# Substitutions in a nanobody designed against CspC

Our target was cold shock-like protein CspC from Bacteroidota: MKKYFNTITIIMNTGKVKFFNESKGFGFIIDNESSKEYFVHITGLIDEIREDDEVTFDLKEGRKGLNAVNVKVV

The starting nanobody, numbered sequentially along its chain, was: QVQLVESGGGPVEAGGSLRLSCAASGRISARTILAWFRQAPGKEREFLSVLVWANGWTSIADSVKGRFTMSRDPAKITVYLQMNGLKPEDTAVYYCAATILRGETLNLGEEGFDDWGQGTQVTVSS

Here is the predicted structure of the unmutated complex.
């Protein structure tokens, strides 16, 4: 039986916090889909994060490549 | 594998409102997608709404837009379907369903969802 496809596109970056150093103000997030690691500065956080938190984030070009910004805990 | 339990169905008069709940448990992640479907007697399951667990983003089917809304409570790991202005045509078994977003494309058909609740009956009298 042939059916019409009923699909939508959802673009979303999700990941897990590898670590976050509060005193130095930075950490890394591992992307769930690509396994790439992205630098996150404390100014890029919406929520406080800790190791193993699941997060959503955006990517922004920084000095040394793409950084995670607008990081929120799921 | 996500376990889903619907509640909140029952009889209601036309024009009335109901709020359905779907309690979720098991492997819930940022990429978990939750949806509401319904099935009226003799009909195929109809997609109603979808919610992305990570951020609460929702989309709702045109047939019920303006009357139905979907939401979540992260603390209770629960999604809701608020149904207003109910009509006899809304009489159906309402199902909660779950899947995982792989990549960027989500199939909103019945076949796109891996886990299903048992359903809750909504009966709208005239």
């Amino acid at each position: 039986m042939k059916k019409y496809f009923n699909t939508i596109t959802i673009i979303m970056n999700t990941g897990k916090v590898k670590f976050f150093n509060e005193s130095k103000g930075f950490g890394f997030i591992i992307d769930n889909e690509s396994s790439k690691e992205y630098f996150v500065h404390i100014t890029g956080l919406i929520d406080e994060i800790r190791e193993d938190d699941e997060v959503t984030f955006d990517l922004k070009e920084g000095r040394k490549g793409l950084n995670a910004v607008n990081v929120k805990v799921v | 594998q996500v376990q889903l339990v619907e509640s909140g169905g029952g009889p209601v008069e036309a024009g009335g409102s109901l709020r359905l709940s779907c309690a979720a448990s098991g492997r819930i992640s940022a990429r978990t997608i939750l949806a509401w479907f319904r099935q009226a007697p003799g009909k195929e399951r109809e997609f109603l709404s979808v919610l992305v667990w990570a951020n609460g983003w929702t989309s709702i089917a045109d047939s019920v837009k303006g009357r139905f809304t979907m939401s979540r409570d992260p603390a209770k790991i629960t999604v809701y379907l608020q149904m207003n202005g109910l009509k006899p045509e809304d009489t159906a078994v309402y199902y909660c369903a779950a899947t995982i977003l792989r990549g960027e494309t989500l199939n909103l058909g019945e076949e796109g969802f891996d886990d299903w609740g048992q359903g809750t009956q909504v009966t709208v009298s005239s």

All structures and binding effects here came from computation, not measurement.

## p.Glu104Asp

According to the prediction, p.Glu104Asp made the binder better at holding the target. In the binder's CDR3, Glu104 had formed a backbone-to-backbone hydrogen bond with target Ile10 and rested against Ile11. The shorter aspartate kept both and added target Thr9, though that alone did not establish why it helped. This variant became the baseline, our best design so far.

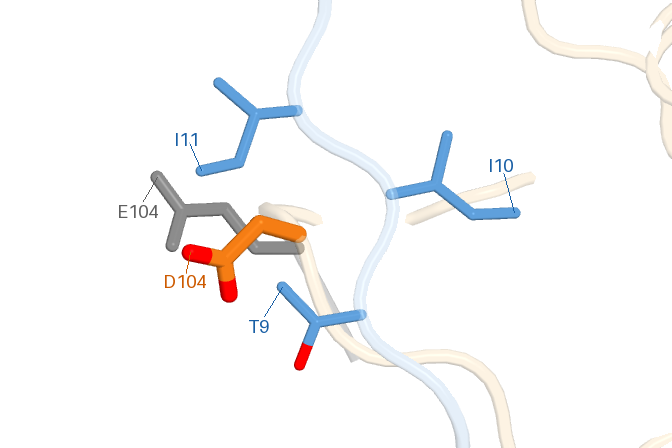
The p.Glu104Asp site beside Thr9, Ile10 and Ile11, with the old side chain gray, the new one orange and target residues blue. In every panel, a dashed line is a polar contact in that particular model; the text follows the consensus of the predictions, so the two can differ.

## p.Trp57Phe

Variant p.Trp57Phe was predicted to be roughly affinity-preserving. The CDR2 tryptophan had lain against target Ile8 and Ile10, while the smaller phenylalanine ring made no lasting contact. Apparently that packing contributed little, but with nothing gained, the baseline kept Trp57.

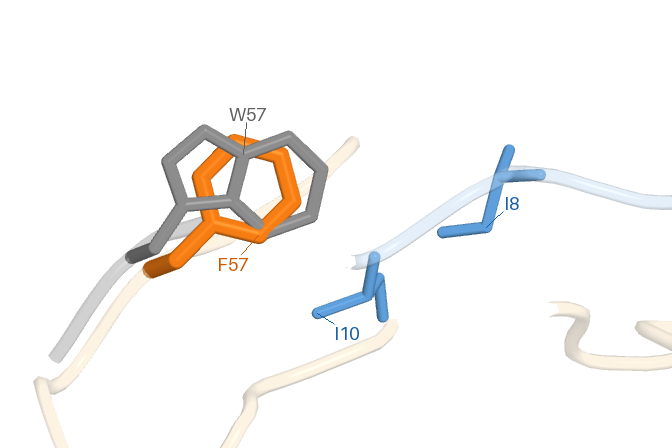
The p.Trp57Phe site with target Ile8 and Ile10.

## p.Leu108Asn

In the model, p.Leu108Asn left the binder far less able to bind. Leu108 in CDR3 had packed against target Asn6 and Ile8, with a backbone hydrogen bond to Asn6. With asparagine, no reliable complex emerged. A polar amide was probably a poor partner for the greasy Ile8, and leucine stayed.

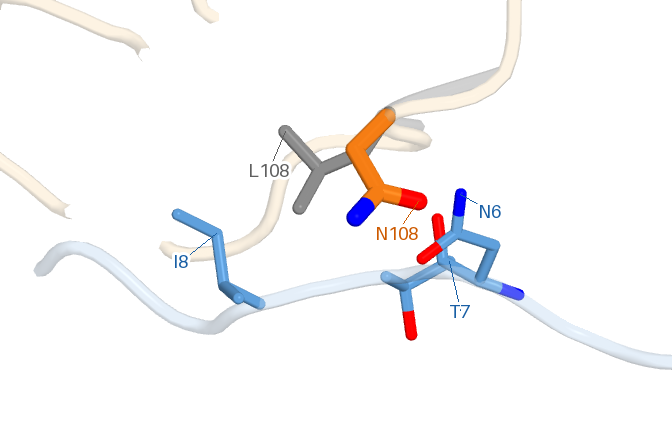
The p.Leu108Asn variant laid onto the earlier design's pose, by target Asn6, Thr7 and Ile8.

## p.Gly103Tyr

Honestly, p.Gly103Tyr looked like a big step backward in predicted binding. Gly103 in CDR3 had hydrogen-bonded through its backbone to target Glu33, whereas the tyrosine variant could not be placed with confidence. Glycine takes little room and permits unusual backbone angles, and this loop may have needed either property. The baseline stood.

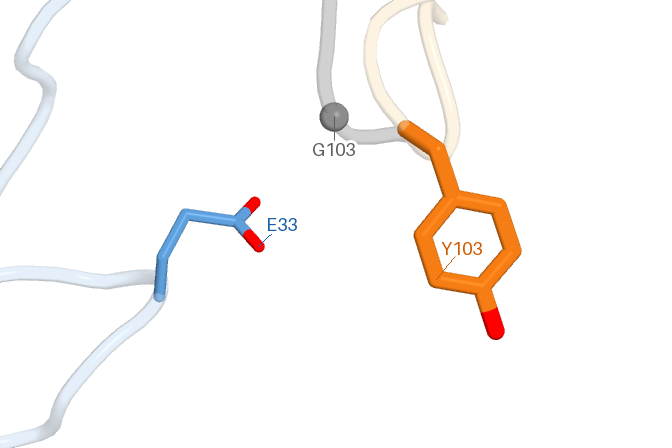
The p.Gly103Tyr site with target Glu33.

## p.Ala54Gly

The prediction had p.Ala54Gly making the binder much worse at holding the target. The methyl group of Ala54, in CDR2, had touched target Met12, and without it the binding arrangement became uncertain. Glycine may have removed a small, snug hydrophobic contact or loosened the loop. Alanine remained.

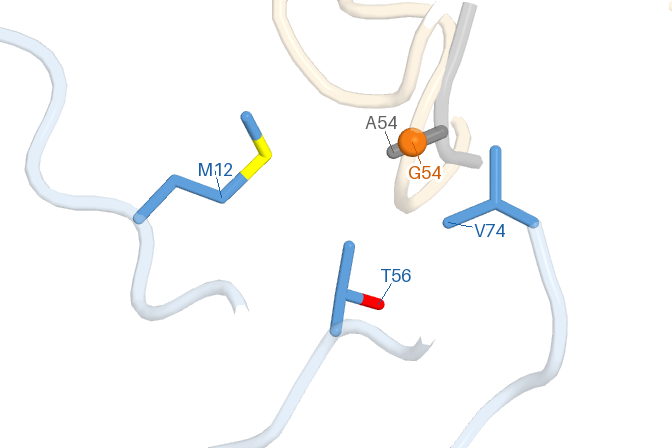
The p.Ala54Gly site with target Met12, Thr56 and Val74.

## p.Arg31Asp

Variant p.Arg31Asp was computed to be strongly affinity-lowering. Arg31 in CDR1 had been busy: it hydrogen-bonded to the target's Met12 backbone and to Thr14, packed against Thr14 and Glu33, and formed a salt bridge with Glu33. Aspartate yielded no convincing complex. Short and negatively charged, it presumably could not rebuild that network, so the baseline kept arginine.

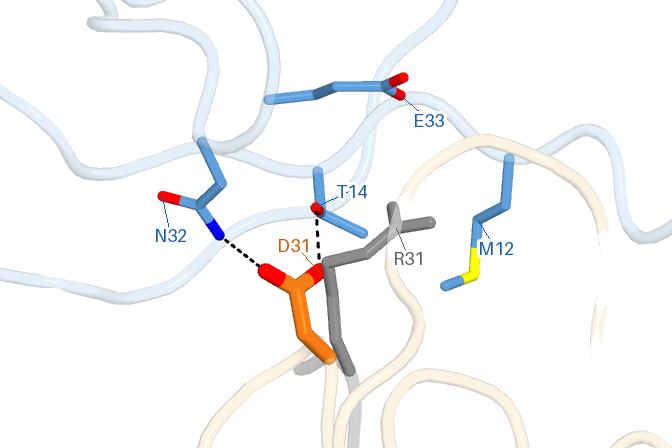
The p.Arg31Asp site with target Met12, Thr14, Asn32 and Glu33.

## p.Asp104Ser

The p.Asp104Ser variant was expected to be about as able to bind as the baseline. Serine preserved the backbone bond to target Ile10 and the packing on Ile11, but lost Thr9. That suggested neither the Thr9 contact nor the negative charge was essential. Asp104 stayed for the next round.

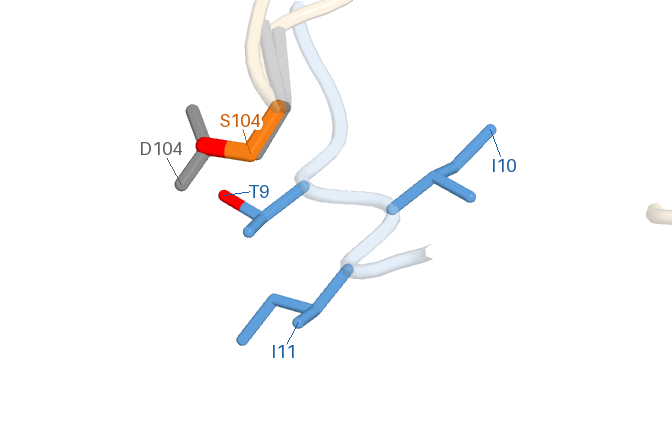
The p.Asp104Ser site with target Thr9, Ile10 and Ile11.

## p.Glu111Gln

Frankly, p.Glu111Gln looked like a wash in the prediction. Neither glutamate nor glutamine at this CDR3 position held a steady contact with the target, so removing the charge probably had little to disturb. The baseline was unchanged.

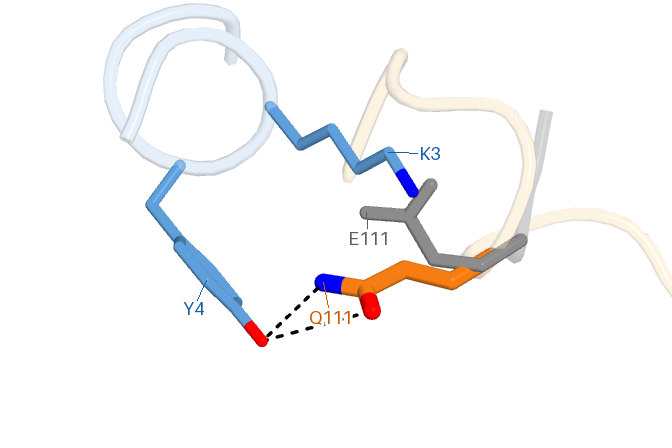
The p.Glu111Gln site with target Lys3 and Tyr4.

## p.Arg31Lys

According to the model, p.Arg31Lys made the binder far worse at holding the target. Lysine kept the positive charge facing target Glu33, yet no trustworthy binding arrangement was found. Charge alone therefore seemed insufficient. Arginine's broad guanidinium group can donate hydrogen bonds in several directions, which plausibly let it engage target Met12, Thr14 and Glu33 together. Arg31 stayed.

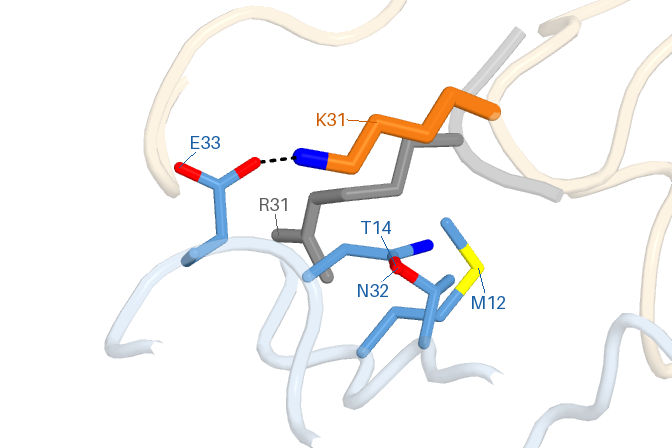
The p.Arg31Lys site with target Met12, Thr14, Asn32 and Glu33.

## p.Val52Thr

Variant p.Val52Thr was predicted to be affinity-enhancing. Threonine has nearly valine's shape, with a hydroxyl replacing one methyl, and at this CDR2 position it retained the packing against target Ile10 and Met12. No new hydrogen bond to the target appeared, but the binder's nearby Ala54 now also touched target Val74. Perhaps the loop had settled a little differently. Thr52 joined Asp104 in the baseline.

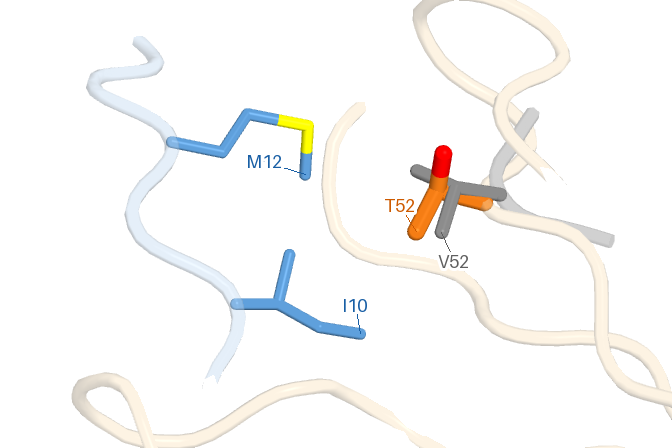
The p.Val52Thr site with target Ile10 and Met12.

## p.Asp104Gln

The p.Asp104Gln substitution left the modelled binder about as able to bind as before. Like serine, glutamine kept the backbone bond to target Ile10 and the contact with Ile11 while giving up Thr9. The position seemed tolerant of different polar side chains, and the contacts still did not explain aspartate's earlier advantage over glutamate. The baseline held.

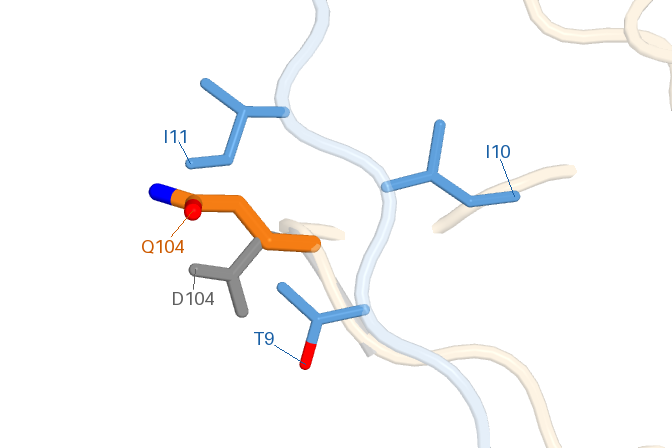
The p.Asp104Gln site with target Thr9, Ile10 and Ile11.

## p.Asp104Tyr

The p.Asp104Tyr mutant honestly looked like an improvement in predicted binding. Tyrosine lost target Thr9 but kept the backbone bond to Ile10, packed against Ile10, Ile11 and Asn13, and added a hydrogen bond to Asn13. The binder's Leu101 also gained contact with target Met12. A broad ring with a polar tip likely suited this mixture of hydrophobic and polar neighbours. The new baseline carried Thr52 and Tyr104.

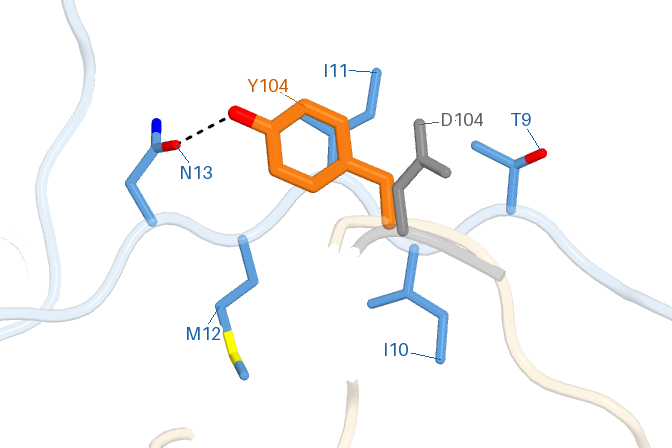
The p.Asp104Tyr site with target Thr9, Ile10, Ile11, Met12 and Asn13.

## p.Tyr104Pro

By the prediction, p.Tyr104Pro made the binder much worse at holding the target. Where tyrosine had spread across target Ile10, Ile11 and Asn13, proline gave no dependable complex. Every other residue tried here had kept the backbone bond to Ile10. Proline lacks an amide hydrogen and constrains the chain, so it probably disrupted that pairing. Tyrosine remained.

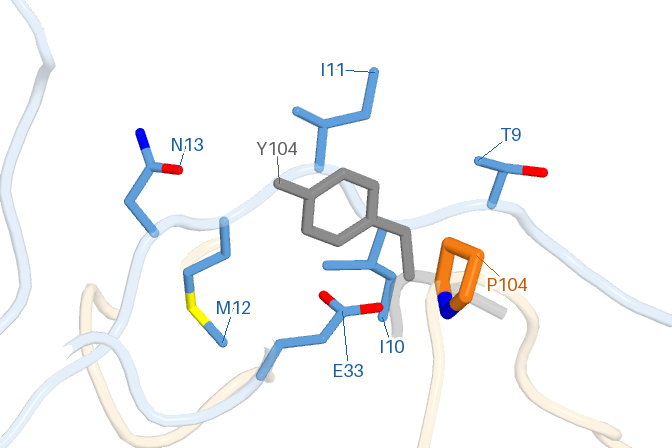
The p.Tyr104Pro site with target Thr9, Ile10, Ile11, Met12, Asn13 and Glu33.

## p.Gly103Ser

Variant p.Gly103Ser came out as sharply affinity-lowering in the model. Glycine's backbone bond to target Glu33 gave way to an uncertain placement of the whole binder. Since serine is small, tyrosine's bulk was unlikely to have been the whole problem earlier. The baseline kept glycine.

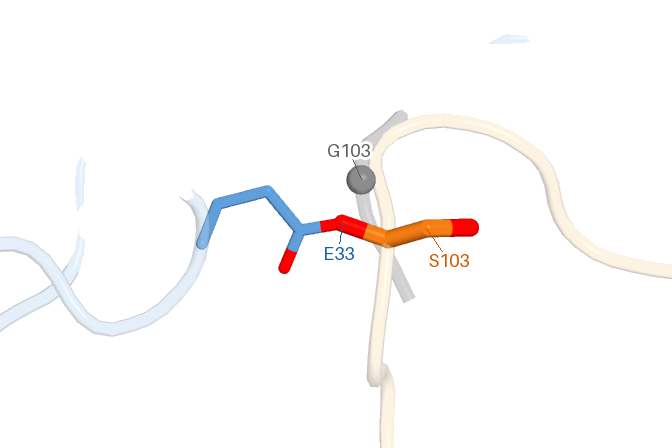
The p.Gly103Ser site with target Glu33.

## p.Gly103Ile

The p.Gly103Ile variant was expected to be far less able to bind. Again no credible complex formed in which to look for the bond to target Glu33. Aromatic, small polar and branched hydrophobic replacements had now fared alike, suggesting that this spot needed glycine's backbone freedom or had no room for a side chain. Gly103 stayed.

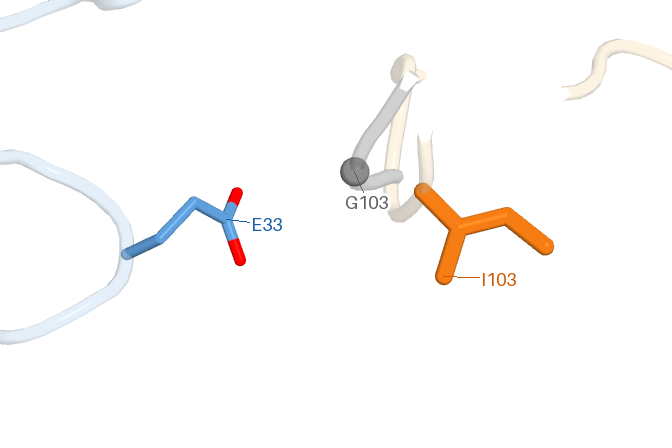
The p.Gly103Ile site with target Glu33.

## p.Ala54Leu

To be honest, p.Ala54Leu looked like a major setback for predicted binding. Alanine had nestled against target Met12 and Val74, while the leucine variant could not be positioned reliably. Taken with the glycine result, this pointed to a size requirement, with a methyl fitting and leucine probably crowding the site. Alanine was retained.

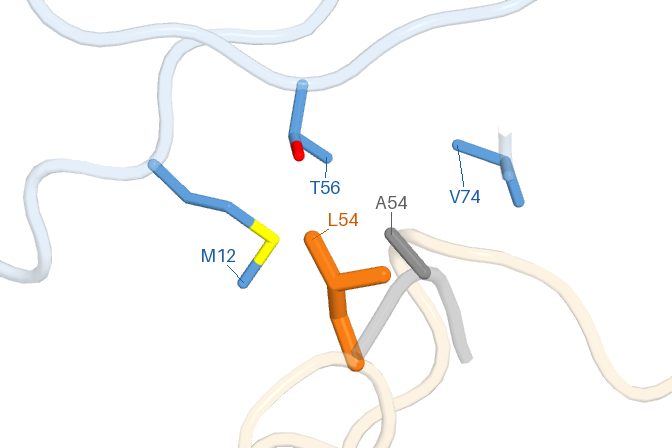
The p.Ala54Leu site with target Met12, Thr56 and Val74.

## p.Val52Thr + p.Glu104Tyr

The best design overall carried p.Val52Thr + p.Glu104Tyr relative to the start. Its predicted binding was far better than the starting nanobody's, although confidence in its interface was only moderate.

Its sequence was: QVQLVESGGGPVEAGGSLRLSCAASGRISARTILAWFRQAPGKEREFLSVLTWANGWTSIADSVKGRFTMSRDPAKITVYLQMNGLKPEDTAVYYCAATILRGYTLNLGEEGFDDWGQGTQVTVSS

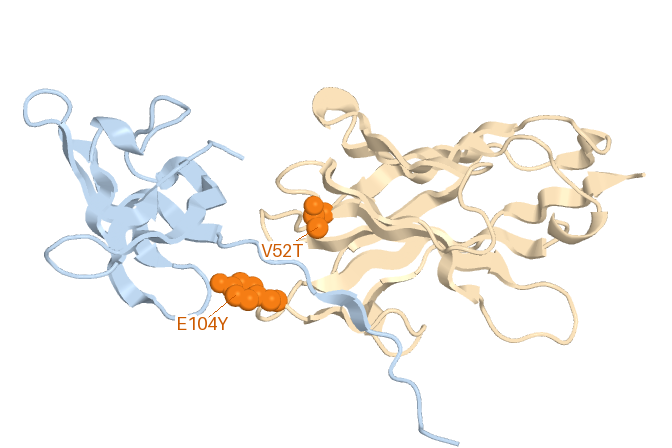
The final complex, with the target pale blue, the binder pale orange and the side chains that differ from the start as orange spheres.

## What the target wanted from a binder

The predictions favored a binder that followed the target's stretch from Asn6 to Thr14, pairing with its backbone and covering the hydrophobic Ile8, Ile10, Ile11 and Met12. In CDR3, the backbones of binder residues 104, 106 and 108 bonded to target Ile10, Ile8 and Asn6, respectively. Position 104 accepted several polar residues but did best with tyrosine, which reached target Asn13. Position 108 preferred hydrophobic leucine to asparagine, and position 103 accepted only glycine among the residues tried.

In CDR1, the predictions favored arginine at 31, linking target Met12, Thr14 and Glu33. In CDR2, they favored small side chains beside target Met12: threonine at 52 and alanine at 54. Phenylalanine at 57 and glutamine at 111 made little difference.

The changes to avoid, on this computed evidence, were proline at 104, a side chain at 103, a polar replacement for Leu108, shrinking or enlarging Ala54, and replacing Arg31, even with another positive residue.